Engineer: The target is a TfoX family protein from Pseudomonadota: MSNPLGARHLIQHSEVLIMQNEFYQDLFASFGDIKMRKMFGVAGIYCDGLFFAIIADNELWLKVDTETRAAFEAIGAEQFIFEMKKKSSSTPYYKAPEDIFDDEDNLHYWTQLALGAALRNKTSPKSKKRAR

The starting binder is a nanobody: QVQLVESGGGLVQPGGSLRLSCAASGFSFSGYTMTWVRQAPGKGPEWIAVITSGGNPDRTDSTKGRFTISRDNAKNTLYLQMTSLKPEDTALYYCAKNPDDYSYGLFEYRGPGTQVTVSS

Predicted starting complex, target first:
């Protein structure tokens, strides 16, 4: 499945980012108040303050945690690996299945998994992830 | 509203030292991983150092141990101690907040940056 915005590379860079924001705000609008925020080379997507997805390499990547990882692995979804010069870092983001763009049942299923992971991450004690 | 304000940059001779500061507000600073990133003219951004919410630092090898990240949670301030500065360290240095403690390369917010120029 092609990147939903790939055919628009004839448009100036700033206009591509504006159109990309509108597309994802419309896609996720039924889930809540959608905000997007530009980061280094990626964009973050929030629903009611929950950071649940990123746009990187013109693809959508959904937040995953230990409760939901198996669902993504079962379909062979690619994990987003952030490359920082001399270091690669795996992330808790997996590529969204392409059929979420064309199928409302799949959109609901995968988005709810991502929102659940985001909620659990936000409500966990901040120091719990380490031996402190 | 998350706000990050860097300071401490300037013009310095090779071999010199600088201490960068980043004043943070609008979020629970102690609960988040924080990162220093730099961007030299004509280059992409380069992460320099990261420090977890628990105070565990990690740094890029490209600075060869000359830079040390630290944080003072009581003052909501992130620091970068730079020593033995070289002309190739010339860049705009940014303080960045990560969206969670697991994602080194995802910078949710960043400040406007502080310029470091290393020149004779």
């Amino acid at each position: 499945m092609s990147n939903p915005l790939g055919a628009r590379h004839l448009i100036q860079h700033s206009e591509v980012l504006i159109m990309q924001n509108e597309f994802y705000q419309d896609l996720f609008a039924s889930f809540g108040d959608i905000k997007m925020r530009k980061m280094f080379g990626v964009a973050g997507i929030y629903c009611d303050g929950l950071f649940f997805a990123i746009i990187a390499d013109n693809e959508l990547w959904l937040k995953v945690d230990t409760e939901t990882r198996a669902a993504f692995e079962a379909i062979g979804a690619e994990q987003f690996i952030f490359e920082m010069k001399k270091k690669s870092s795996s992330t808790p983001y997996y590529k969204a299945p392409e059929d979420i763009f064309d199928d409302e049942d799949n959109l609901h299923y995968w988005t709810q998994l991502a929102l659940g992971a985001a909620l659990r991450n936000k409500t966990s004690p901040k120091s719990k992830k380490r031996a402190r | 509203q998350v706000q990050l304000v860097e300071s401490g940059g300037g013009l310095v001779q090779p071999g010199g030292s600088l201490r960068l500061s980043c004043a943070a507000s609008g979020f629970s600073f102690s609960g988040y991983t924080m990162t220093w990133v730099r961007q030299a003219p004509g280059k992409g951004p380069e992460w320099i150092a990261v420090i977890t919410s628990g105070g565990n630092p990690d740094r890029t090898d490209s600075t060869k141990g000359r830079f040390t990240i630290s944080r003072d949670n009581a003052k909501n301030t992130l620091y970068l101690q730079m020593t033995s500065l070289k002309p190739e360290d010339t860049a705009l240095y940014y303080c960045a907040k990560n969206p969670d403690d697991y994602s080194y390369g995802l910078f949710e917010y960043r400040g406007p940056g502080t310029q470091v120029t290393v020149s004779s």

Where do they meet?

Analyst: The binder's CDR3 loop lies against target Arg37, Met39, Phe40, Tyr46, Phe51, Ile54, Lys63, Pro92 and Tyr93. Its framework also touches target Phe40, along with Met84, Lys85 and Lys87. Numbering is sequential along each chain and follows no antibody scheme. All structures and outcomes here are predictions, with no affinity measurements behind them.

Engineer: The first round changes binder Glu108 to Val and Tyr109 to Asp. What happens?

Analyst: Glu108 hydrogen-bonds to target Tyr46, has a backbone hydrogen bond with Arg37 and touches Met39, while Tyr109 rests on Arg37. The pair comes out behind in the prediction, with no reliable bound arrangement. Losing those contacts may be why, though the two effects can't be separated.

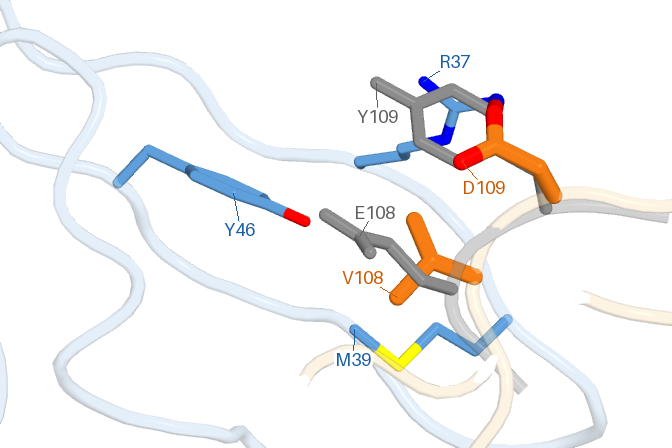
Binder Glu108 to Val and Tyr109 to Asp, with old side chains gray, new ones orange, and target Arg37, Met39 and Tyr46 blue. Each close-up shows one of several predicted models, with close polar atoms joined by dashes; the description keeps to bonds found in a majority of the models.

Engineer: What about binder Pro99 to Trp?

Analyst: Pro99 sits against target Phe51. The prediction is about level, so the starting design stays. Trp still touches Phe51, but the binder shifts: its Tyr94 and Arg110 gain target Phe40 and Met39 respectively, while its Glu108 loses Met39 and the Tyr46 hydrogen bond. The gains and losses may cancel.

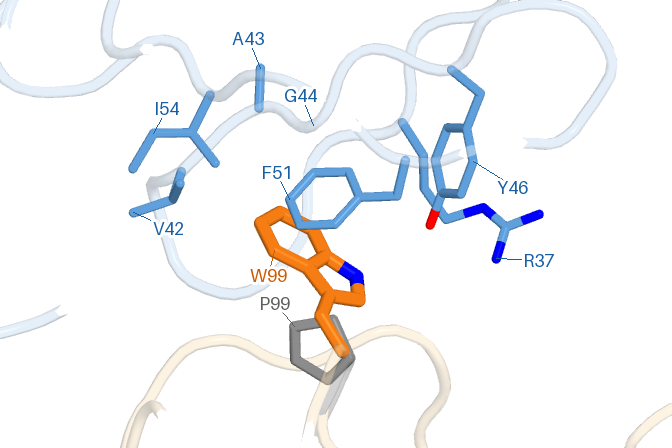
Binder Pro99 to Trp, with target residues including Tyr46, Phe51 and Ile54.

Engineer: And binder Gly55 to Asn with Ser103 to Asp?

Analyst: Gly55, in CDR2, has no lasting contact, and Ser103 grazes target Pro92 and Tyr93. Expected affinity is essentially unchanged, and neither is kept. Asn55 stays unengaged, while Asp103 forms a salt bridge with target Lys63, touches Pro92 and hydrogen-bonds to Tyr93. The cost of stripping water from a carboxylate may offset these additions.

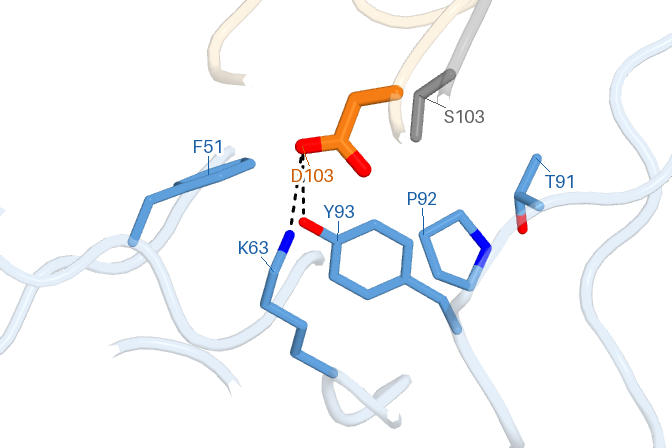
Binder Ser103 to Asp, with target residues including Lys63, Pro92 and Tyr93.

Engineer: How do binder Pro99 to Val and Tyr102 to Glu fare?

Analyst: The old residues lean on target Phe51 and Pro92 respectively. This pair is computed to be favorable and becomes the best design so far. Both replacements keep those partners, and binder Glu108 loses target Met39, so the contacts don't explain the gain. An acid might suit the target's basic tail nearby, but neither mutation can take sole credit.

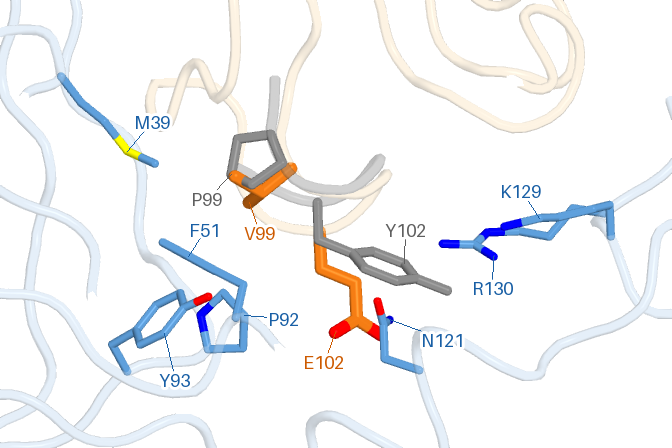
Binder Pro99 to Val and Tyr102 to Glu, with target residues including Phe51, Pro92, Lys129 and Arg130.

Engineer: From there, binder Asp101 to Leu?

Analyst: This CDR3 aspartate has no regular target partner. The mutation is expected to reduce affinity and is dropped. Leucine finds no partner either, and the binder moves. Perhaps aspartate supports the loop's shape or suits an exposed position better.

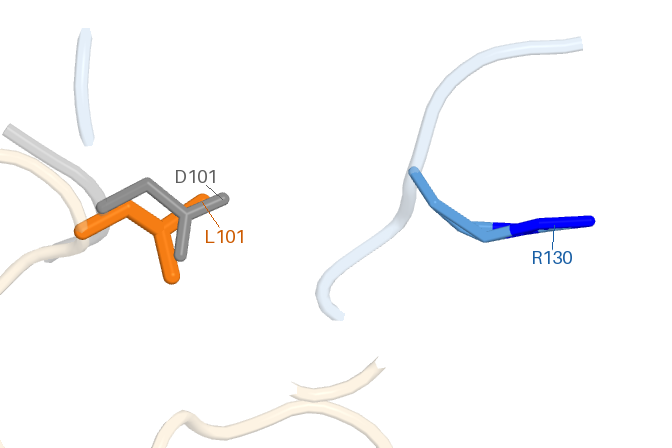
Binder Asp101 to Leu, with target Arg130.

Engineer: What does binder Asp100 to Tyr do?

Analyst: Asp100 makes a salt bridge with target Lys63. Tyrosine comes out behind in the prediction, so aspartate stays. The variant can't be placed with confidence, plausibly because a bulky neutral ring cannot replace the charge pairing.

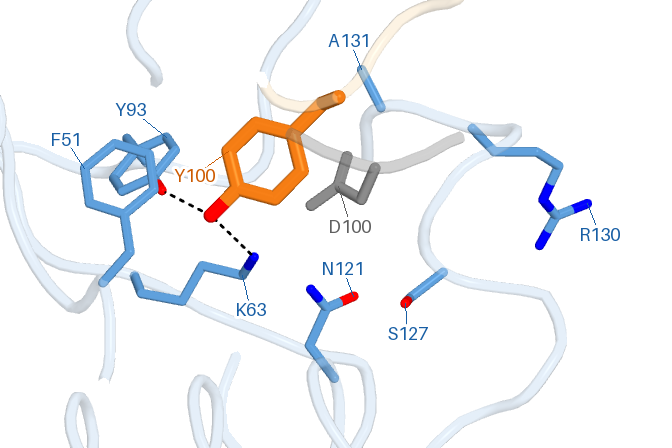
Binder Asp100 to Tyr, with target residues including Phe51, Lys63 and Tyr93.

Engineer: Suppose the binder takes Val99 to Pro and Asp100 to Glu.

Analyst: Val99 touches target Phe51, and Asp100 pairs with Lys63. The computed result is roughly a tie, so neither is adopted. Glu100 keeps the salt bridge and adds target Phe51 and a Tyr93 hydrogen bond, while Pro99 touches Met39 and Phe51. The binder shifts and trades several other contacts. Keeping the negative charge probably helps make this tolerable.

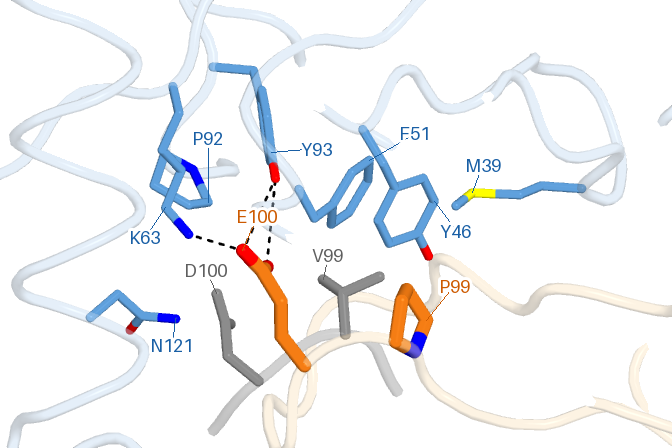
Binder Val99 to Pro and Asp100 to Glu, with target residues including Met39, Phe51, Lys63 and Tyr93.

Engineer: And binder Glu108 to Val alone?

Analyst: Here Glu108 lies against target Tyr46, hydrogen-bonds to it, and has the backbone bond with Arg37. Valine is computed to be unfavorable and is set aside. No dependable complex emerges. This isolates position 108, and suggests that the Tyr46 bond matters, since valine's side chain cannot make it.

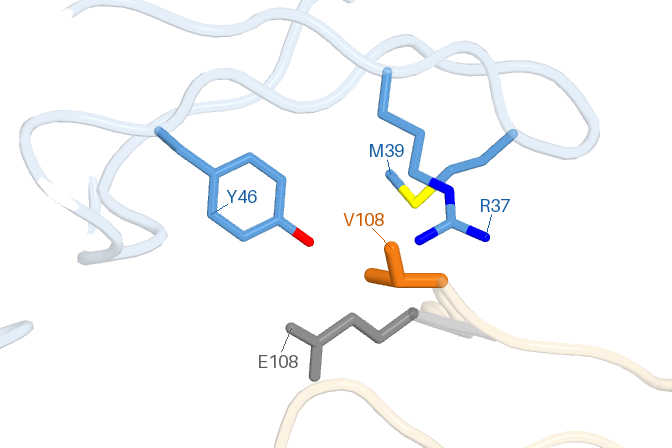
Binder Glu108 to Val, with target Arg37, Met39 and Tyr46.

Engineer: What comes of binder Tyr104 to Trp?

Analyst: Tyr104, in CDR3, rests against target Lys87 and Ser89. Predicted affinity hardly moves, and tyrosine remains. Tryptophan holds no consistent contact, which suggests that the tyrosine's contacts contribute little.

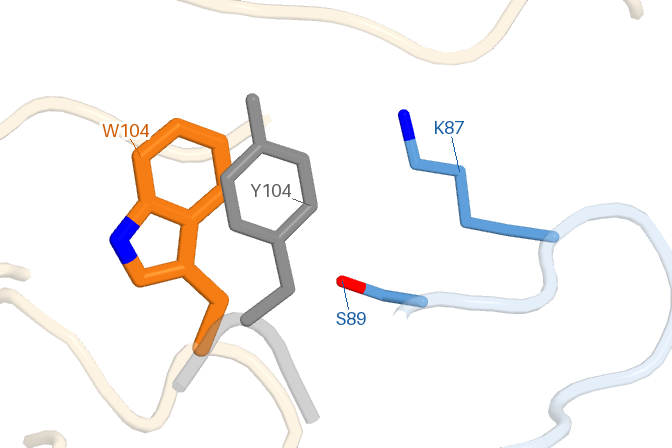
Binder Tyr104 to Trp, with target Lys87 and Ser89.

Engineer: How about binder Asn56 to Gln?

Analyst: Asn56, in CDR2, has no stable hold on the target. The variant comes out even in the prediction and isn't kept. Glutamine is similarly unengaged, and a new contact between binder Asp58 and target Lys87 apparently adds little.

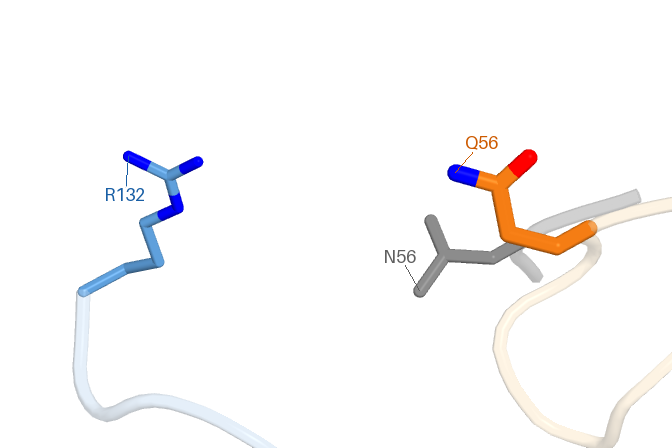
Binder Asn56 to Gln, with target Arg132.

Engineer: What happens with binder Ser103 to Lys?

Analyst: Serine only brushes target Pro92 and Tyr93. Lysine comes out far ahead in the prediction and joins the best design so far. It has no persistent target contact itself, but the binder repositions. Framework Val37 and Pro45 gain target Met84, Pro45 forms a backbone-to-backbone hydrogen bond with target Lys85, and binder Glu102 leaves Pro92. The benefit seems indirect, perhaps from favoring a placement that seats the framework better.

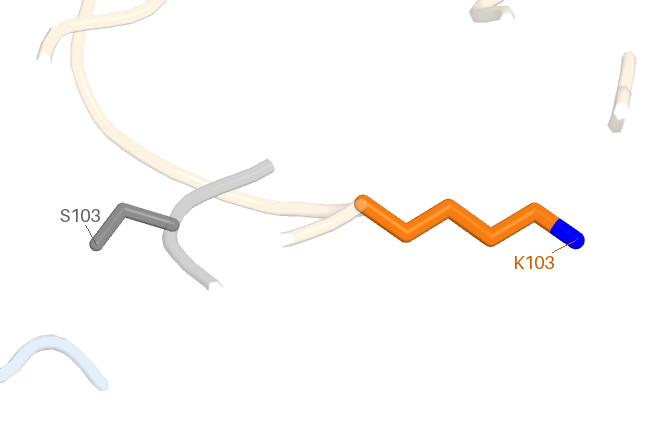
Binder Ser103 to Lys, with the old binder overlaid on the new pose and no target residue close enough to draw.

Engineer: And binder Tyr32 to Ser with Asn56 to Ser?

Analyst: Neither Tyr32, in CDR1, nor Asn56 steadily touches the target. Together the mutations are expected to enhance affinity, and both carry forward. The serines make no steady contacts either, so the interface offers no explanation, and their separate shares are unknown.

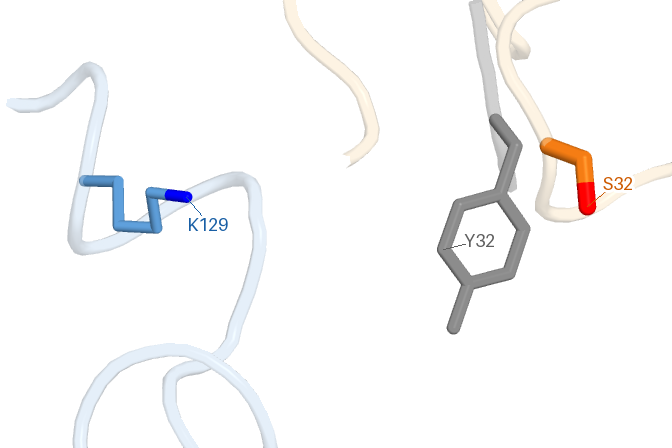
Binder Tyr32 to Ser, with target Lys129.

Engineer: What about binder Val99 to Trp with Phe107 to Ile?

Analyst: Val99 meets target Phe51, and Phe107 nestles among target Phe40, Phe82 and Met84. The pair is computed to be strongly unfavorable and is discarded. It yields no trustworthy pose. Trp99 is tolerated in the starting design, which casts suspicion on losing the Phe107 ring, but tryptophan could also fit poorly in the repositioned binder.

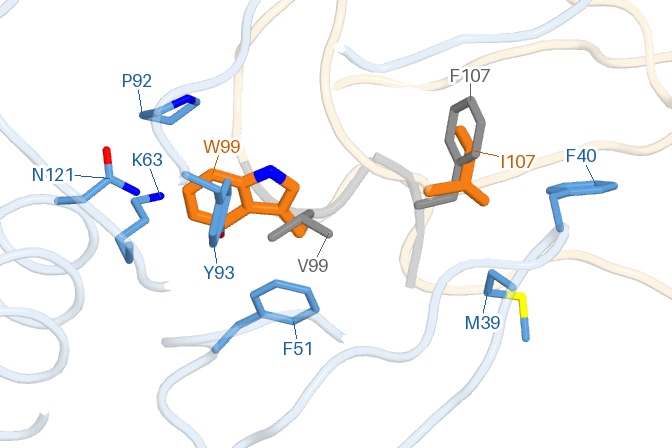
Binder Val99 to Trp and Phe107 to Ile, overlaid on the earlier pose, with target residues including Phe40 and Phe51.

Engineer: How does binder Asp100 to Phe turn out?

Analyst: Asp100 now hydrogen-bonds to target Asn121 as well as pairing with Lys63. Phenylalanine falls far behind in the prediction, so aspartate is retained. The variant's placement is uncertain. As with tyrosine, the likely problem is a large uncharged ring where the target offers polar partners.

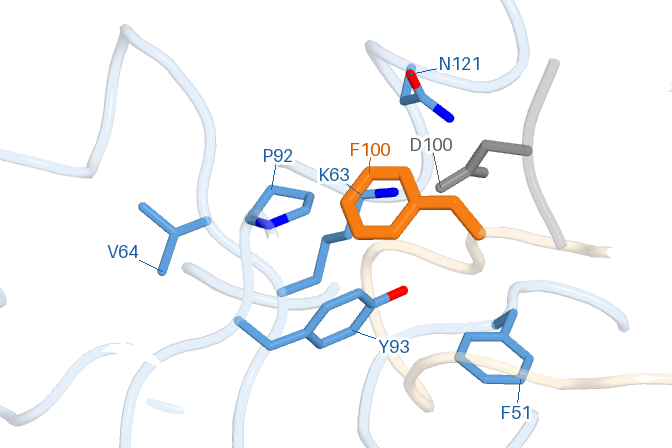
Binder Asp100 to Phe, overlaid on the earlier pose, with target residues including Lys63 and Asn121.

Engineer: And binder Gly105 to Ile with Tyr109 to Ile?

Analyst: Gly105 skims target Phe82, and Tyr109 lies on Arg37. This round is expected to reduce affinity and isn't carried forward. Ile105 presses against Phe82, but binder Leu106 and Phe107 lose that ring, and binder Tyr94 loses target Phe40. Ile109 has no lasting partner. Crowding at 105, loss of the Arg37 contact, or both could be responsible.

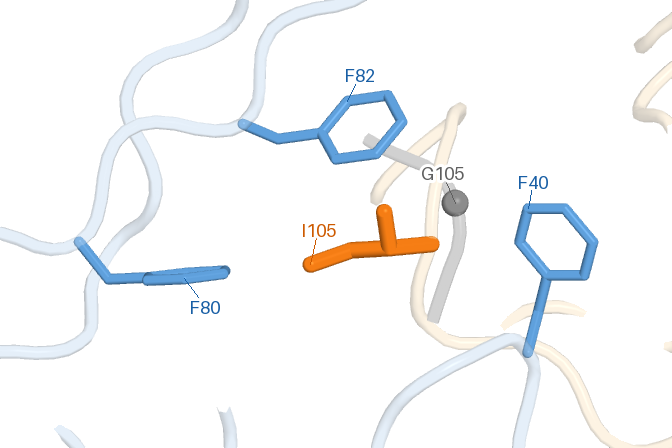
Binder Gly105 to Ile, with the old binder overlaid on the new pose beside target Phe40, Phe80 and Phe82.

Engineer: Which design is best overall?

Analyst: The one with Tyr32 to Ser, Asn56 to Ser, Pro99 to Val, Tyr102 to Glu and Ser103 to Lys. It comes out far ahead of the start in the prediction, with a confidently modelled interface: QVQLVESGGGLVQPGGSLRLSCAASGFSFSGSTMTWVRQAPGKGPEWIAVITSGGSPDRTDSTKGRFTISRDNAKNTLYLQMTSLKPEDTALYYCAKNVDDEKYGLFEYRGPGTQVTVSS

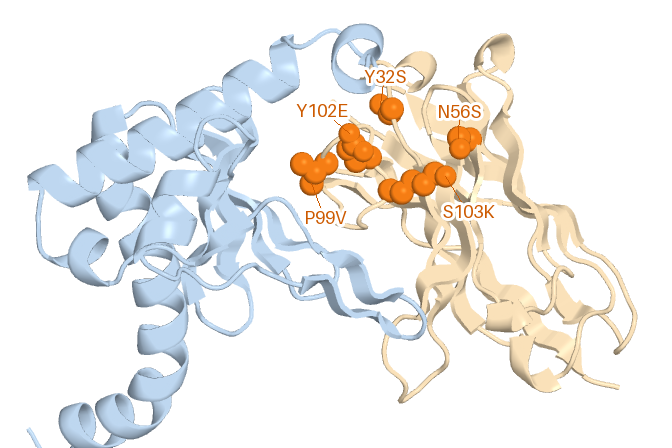
The whole complex, with the target pale blue, the binder pale orange and side chains that differ from the start as orange spheres.

Engineer: What does this target want from a binder?

Analyst: The predictions favor a hydrophobic surface shared between CDR3 and the framework. Binder Phe107 covers target Phe40, Phe82 and Met84, Leu106 covers Val42, Ile54, Phe82 and Tyr93, and a nonpolar residue at 99 meets Phe51. Framework Val37, Pro45, Trp47, Tyr94 and Arg110 gather around target Phe40 and Met84, with Pro45 and Trp47 bonding to the backbone of target Lys85.

They also favor an acid at binder 100 for target Lys63, and glutamate at 108 for target Tyr46. Away from direct contact, they prefer lysine at 103 and, as a pair, serines at 32 and 56. Glu102 is supported only together with Val99.

They disfavor aromatic rings at binder 100, leucine at 101 and valine at 108, as well as Trp99 with Ile107 and Ile105 with Ile109, so keeping Gly105, Phe107 and Tyr109 is the cautious choice. Extra contacts at a mutated position don't by themselves raise predicted affinity, so judge each mutation by how the whole binder sits.